How does a small helical protein grip a surface made largely of loops? Such a site mixes exposed backbone and small polar side chains, which need hydrogen-bond partners when water is displaced, with nonpolar groups that are better off covered. Here the surface belongs to the DNA mismatch repair protein MutT from Spirochaetota, and the partner is a 63-residue minibinder.

Target sequence: MFSGEILYFHTVVPFSEIPDEQIQYSVVAARHQQQWVCVRLKSLSTWCFPGGRREEGETIEENARRELFEETGALEYSLTPLGLYGVDHRQPTPPHQHIRYTWGGFYAAEIHKFGSIPEEFEIAERRLFPEFPLHAARFPQIMPGMMEYLNKQSFPF

Starting binder: MKNLSKKQQKKYKKLQKYFVEHLAEGKDTMNFYIEAGNEKYLKEYIEVFDERTKEFQEEFAAI

Predicted starting complex, target first:
């Protein structure tokens, strides 16, 4: 099954390599007590890392911090920039052949203390996983590569 | 069938939007595992998807 192979998780590059205005979302690989902190949207049955689209006027780091709080209720945490993660959009023919890569802010977090998740947001649940639940990943084409990257990293947390 | 309050109508429309998104995700995720030949993840995901579908049915009934 490799006809039309698509590399969904491409690579990680320094923040300086992509113009800031092209960085429109962030993802936070968050941990608590050696477990991944995952979130599930109210509309979905799948899990992802905290994250979301950048709002007008935010830096990408402000985006990551806001999403981490809004989606997990994190109150005390450390945040470490990993860089920009690339997503390779290989499409056989369809409509946006000029869009090959998109880039997101990529952060690691160690969360020490949680508060309540605000009820007005789209998150139904925060949950801890010893291993990321790849069978129920919201982005099943991205998460295996992202987890391979994270598992090779040696972070002090 | 009962007339819904304005508050109930807003809840119904939001729940309906969520349910449509749930169905779309299910289609895309199942197709991905089918195309990848990952029968184990497909089976496990179907169980997760079906449980969430049941939760939606209960939420609709509670409006």
């Amino acid at each position: 099954m490799f006809s039309g192979e698509i590399l969904y998780f491409h690579t990680v590059v320094p923040f300086s390599e992509i113009p800031d205005e092209q960085i429109q979302y962030s993802v936070v690989a968050a941990r608590h007590q050696q477990q991944w902190v995952c979130v599930r949207l109210k509309s979905l049955s799948t899990w992802c890392f905290p994250g979301g689209r950048r709002e007008e006027g935010e830096t990408i780091e402000e985006n990551a911090r806001r999403e981490l709080f809004e989606e997990t209720g994190a109150l005390e945490y450390s945040l470490t920039p990993l860089g920009l993660y690339g997503v390779d959009h290989r499409q056989p023919t369809p409509p946006h052949q000029h869009i090959r890569y998109t880039w997101g802010g990529f952060y690691a977090a160690e969360i020490h203390k949680f508060g309540s998740i605000p009820e007005e947001f789209e998150i139904a649940e925060r949950r801890l996983f010893p291993e990321f639940p790849l069978h129920a990943a919201r982005f099943p084409q991205i998460m295996p590569g992202m987890m391979e990257y994270l598992n090779k990293q040696s972070f002090p947390f | 069938m009962k007339n819904l309050s304005k508050k109930q109508q807003k809840k119904y429309k939001k729940l309906q939007k969520y349910f449509v998104e749930h169905l779309a995700e299910g289609k895309d995720t199942m197709n991905f595992y089918i195309e990848a030949g990952n029968e184990k993840y497909l089976k496990e995901y179907i169980e997760v998807f079906d449980e969430r579908t049941k939760e939606f049915q209960e939420e609709f009934a509670a409006i």

Every structure and effect on binding described here is computed, not measured. Each trial makes a mutation in the binder and compares it with the reference, the best design so far.

Is F56Q likely to make the binder stickier? F56, in helix 2, rests against target S43.

Prediction: No, likely less sticky than the starting design. The variant has no reliable modelled pose. Glutamine may be a poor substitute for the ring's nonpolar packing, either against the target or within the binder.

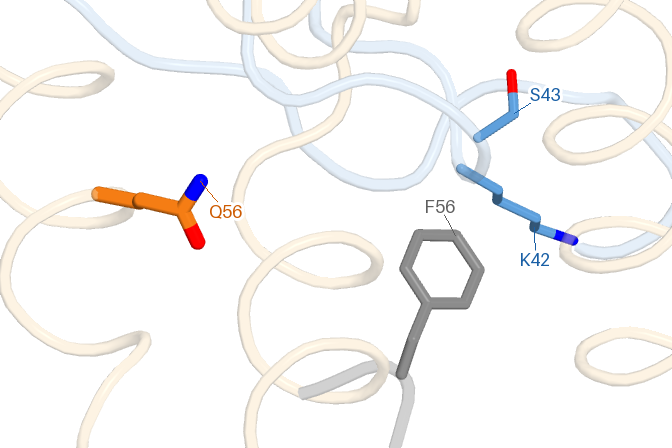
F56Q overlaid on the reference pose near target K42 and S43, with the old side chain gray, the new one orange and target residues blue. Dashes in these pictures mark polar contacts in a single prediction; the text goes by what most predictions agree on, which may be fewer bonds.

Will the target be bound less tightly after E44N? E44, in helix 2, lies against target H135.

Prediction: Yes, less tightly. No dependable placement emerges. Asparagine is shorter, uncharged and less suited to a helix, and any of these could matter.

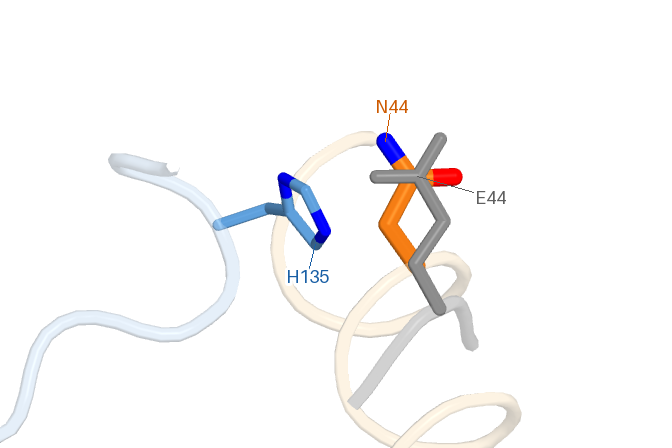
E44N beside target H135.

Is the E25R variant worse at binding than the reference? E25, in helix 1, touches target L44 and hydrogen-bonds to target T46.

Prediction: Yes, worse. The docking becomes uncertain. Arginine replaces a hydrogen-bond acceptor with a long, positive donor, probably a poor match for the groups that glutamate engages.

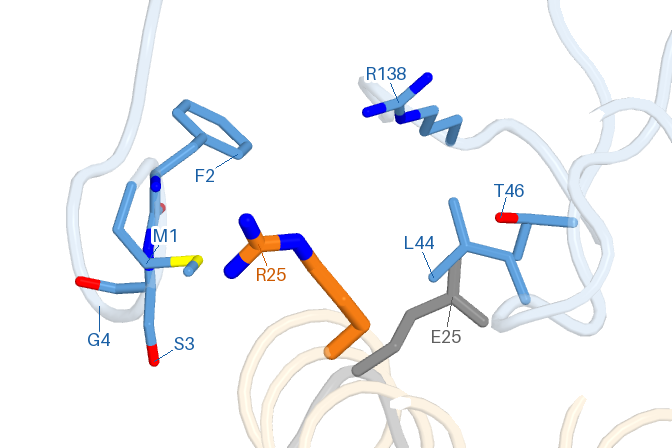
E25R with target M1, F2, L44, T46 and R138.

If the binder carried E44Y, would its binding get stronger? The glutamate being replaced contacts target H135.

Prediction: No, it would weaken instead. A tyrosine could in principle stack on histidine, but no convincing complex appears. Like asparagine, it removes the charge, though the cause is unresolved.

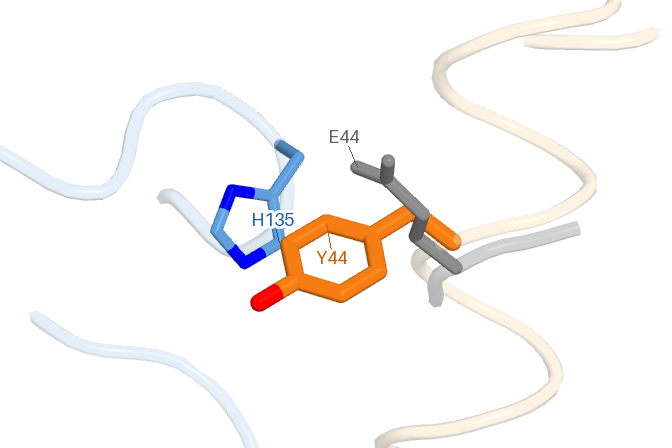
E44Y beside target H135.

Does D28F improve binding? D28, in helix 1, has no lasting contact with the target.

Prediction: Yes. F28 settles against target F2, G4, E5, I6 and P140, and covering this partly nonpolar patch probably explains the gain. Binder E25 also picks up contact with target F2 and hydrogen bonds to S45 and the T46 backbone, while binder Y45 leaves target T46 and binder R52 leaves target L44. D28F joins the reference.

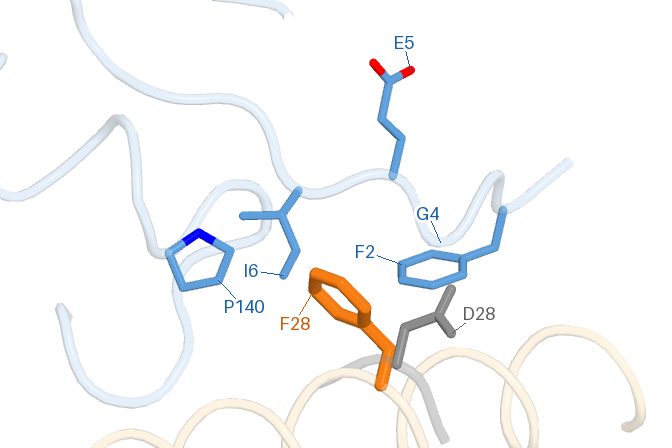
D28F with target F2, G4, E5, I6 and P140.

Is E21H likely to make the binder stickier? E21, in helix 1, touches target M1 and S43 and hydrogen-bonds to that serine.

Prediction: No, likely less sticky. H21 still meets S43, but the hydrogen bond and the M1 contact are gone. The stiffer ring apparently cannot reproduce the carboxylate's reach and geometry.

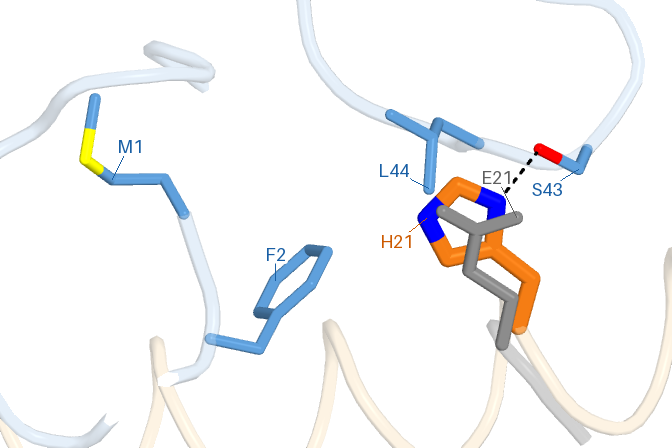
E21H with target M1, F2, S43 and L44.

Will the target be bound less tightly after T29I? T29, in helix 1, makes no consistent target contact.

Prediction: No, more tightly. I29 fits against target T46 and P140, although binder E25 gives up its hydrogen bond to the T46 backbone. Isoleucine keeps threonine's branched shape but is larger and nonpolar, which plausibly fills a gap. T29I is carried forward alongside D28F.

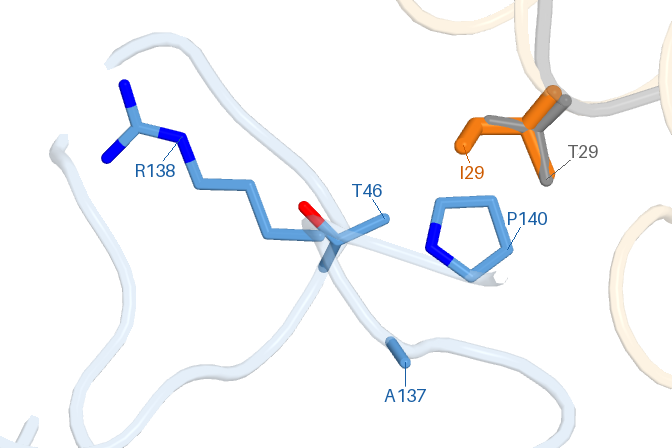
T29I with target T46, A137, R138 and P140.

Is the E25M variant worse at binding than the reference? E25 now lies against target F2, L44 and T46, and hydrogen-bonds to the S45 backbone and the S45 and T46 side chains.

Prediction: Yes, much worse. The model finds no trustworthy pose. Methionine offers similar length without the carboxylate, suggesting that packing cannot replace these hydrogen bonds.

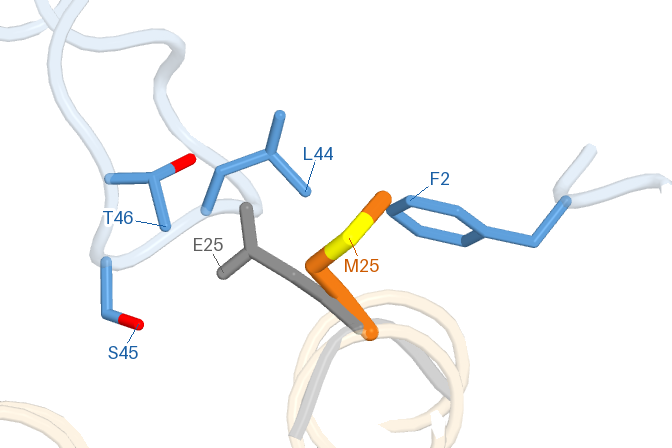
E25M overlaid on the reference pose, with target F2, L44, S45 and T46.

If the binder carried E44K, would its binding get stronger? In the current reference, E44 still leans on target H135.

Prediction: No, binding would stay about the same. K44 keeps that contact despite the reversed charge, which argues against a specific need for an acid. The reference retains E44.

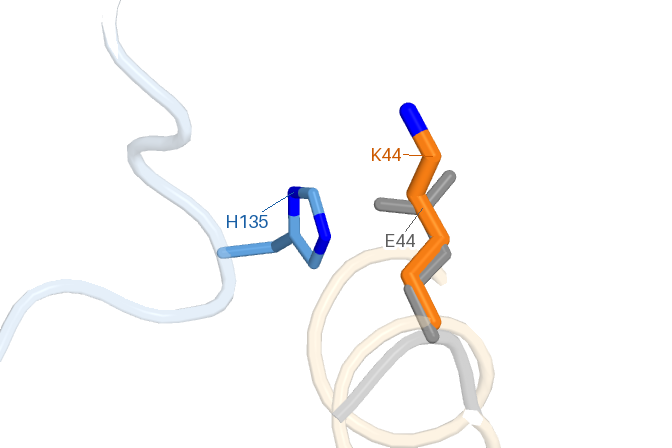
E44K beside target H135.

Does E25A improve binding? The glutamate sits by target F2 and L44 and shares hydrogen bonds with S45 and T46.

Prediction: No, it makes binding much worse. The binder no longer docks convincingly. Alanine suits a helix and is unlikely to clash, so the loss probably reflects the missing glutamate interactions.

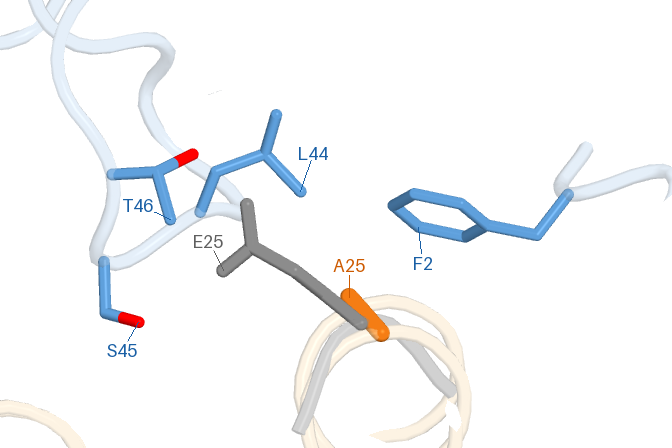
E25A overlaid on the reference pose, with target F2, L44, S45 and T46.

Is R52K likely to make the binder stickier? R52, in helix 2, hydrogen-bonds to the backbone of target K42, touches S45 and sits near the like-charged R40.

Prediction: No, likely unchanged. K52 preserves all of this and also touches target L44. Binder Y33 gains contact with target P140, while binder E25 and I29 lose target F2 and T46, respectively. Either long, positive donor seems adequate, and R52 stays.

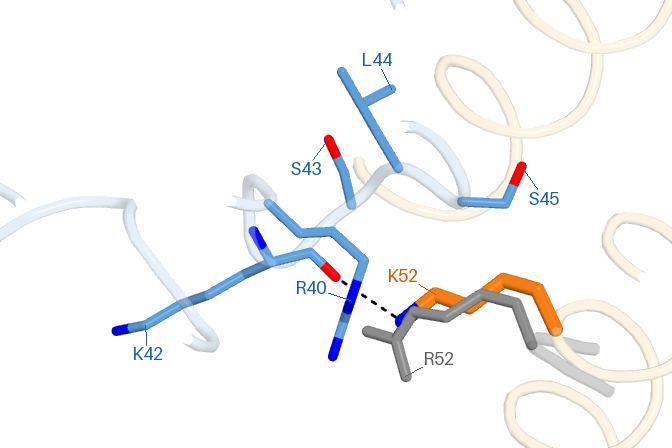
R52K with target R40, K42, S43, L44 and S45.

Will the target be bound less tightly after E44D? The contact at stake is again with target H135.

Prediction: No, about equally tightly. The shorter D44 still reaches the histidine, and E44 is kept. Charged residues hold up here where neutral ones do not, but asparagine and tyrosine were tried before D28F and T29I, so the stronger reference may explain the difference.

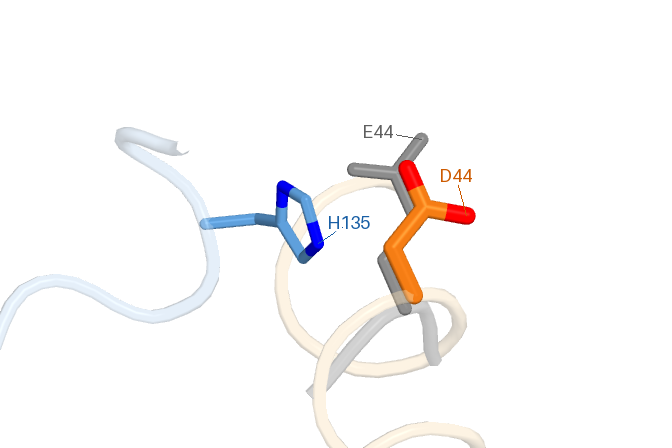
E44D beside target H135.

Is the Y41L variant worse at binding than the reference? Y41, in helix 2, covers target L134 and H135.

Prediction: Yes, worse. The leucine touches only H135. Binder Y33 also loses its packing on that histidine, and binder I29 slips off target T46. The larger ring probably spans this loop better and helps seat its neighbors.

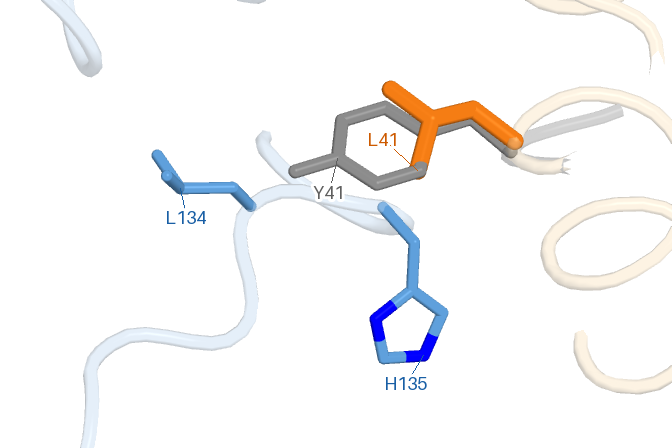
Y41L with target L134 and H135.

If the binder carried E25I, would its binding get stronger? E25 nestles among target F2, L44 and T46, with hydrogen bonds to S45 and T46.

Prediction: No, it would weaken sharply. No credible pose results. Like methionine and alanine, isoleucine presumably leaves the loop's hydroxyls and backbone without their partner.

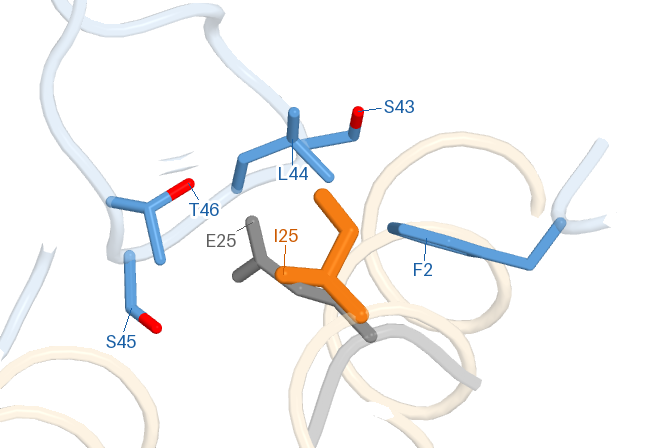
E25I overlaid on the reference pose, with target F2, S43, L44, S45 and T46.

Does Y45I improve binding? Y45, in helix 2, hydrogen-bonds to target S45 and rests on A136.

Prediction: No, it makes binding worse. I45 keeps the A136 contact but has no hydroxyl for the serine. Binder E25 also loses a hydrogen bond to S45 and its contact with target F2, and binder V48 parts from S45. Tyrosine thus appears to support a wider polar network.

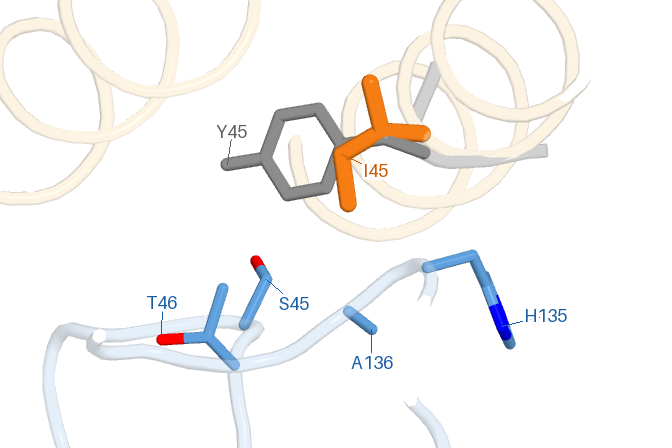
Y45I with target S45, T46, H135 and A136.

Is H22M likely to make the binder stickier? H22, in helix 1, forms a main-chain hydrogen bond with the backbone of target S43.

Prediction: Yes, likely stickier. M22 keeps that bond and lays its side chain along target S43, L44 and S45, probably because a flexible thioether follows the loop better than a ring. Binder R52 gains a hydrogen bond to the target L44 backbone, and binder E55 forms a salt bridge with target R40, while binder V48 and F56 lose target S45 and S43, respectively. H22M enters the reference.

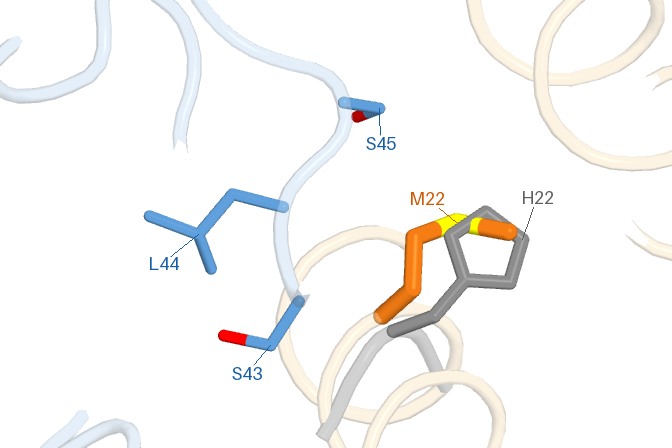
H22M with target S43, L44 and S45.

Which design comes out best? It is H22M+D28F+T29I, predicted to bind far better than the start, with a confidently modelled interface.

Final binder: MKNLSKKQQKKYKKLQKYFVEMLAEGKFIMNFYIEAGNEKYLKEYIEVFDERTKEFQEEFAAI

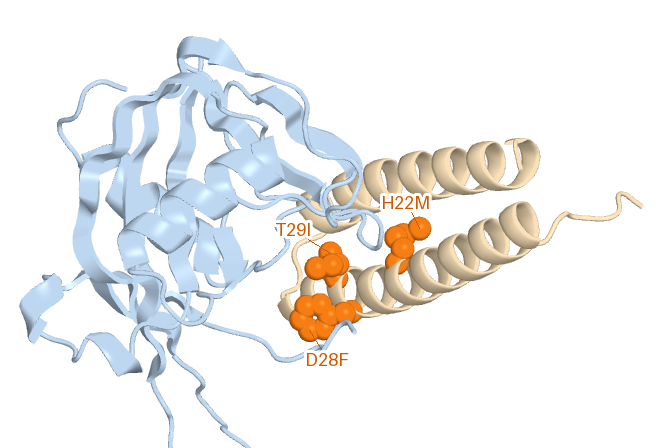
The final complex, with the target pale blue, the binder pale orange and the mutated side chains as orange spheres.

What does this target want from a binder? The predictions favor a polar anchor surrounded by nonpolar packing. The anchor is binder E25, hydrogen-bonded to target S45 and T46, with binder E21 engaging target S43 and binder Y45 engaging target S45. Around it they favor a flexible nonpolar side chain at binder position 22, an aromatic ring at 28 against target F2, I6 and P140, and a branched hydrophobe at 29 against target T46 and P140. Binder Y41 suits target L134 and H135, and binder F32 and Y33 contact nearby residues, though neither is varied.

Binder position 52 accepts arginine or lysine, and position 44 accepts glutamate, aspartate or lysine. The predictions disfavor replacing E25, especially with a nonpolar residue, putting histidine at 21, or trading the tyrosines at 41 and 45 for aliphatic side chains. On the starting design, they also disfavor asparagine or tyrosine at 44 and glutamine at 56. Overall, they favor adding hydrophobic contact where a side chain does little, while preserving those that already hydrogen-bond to the target.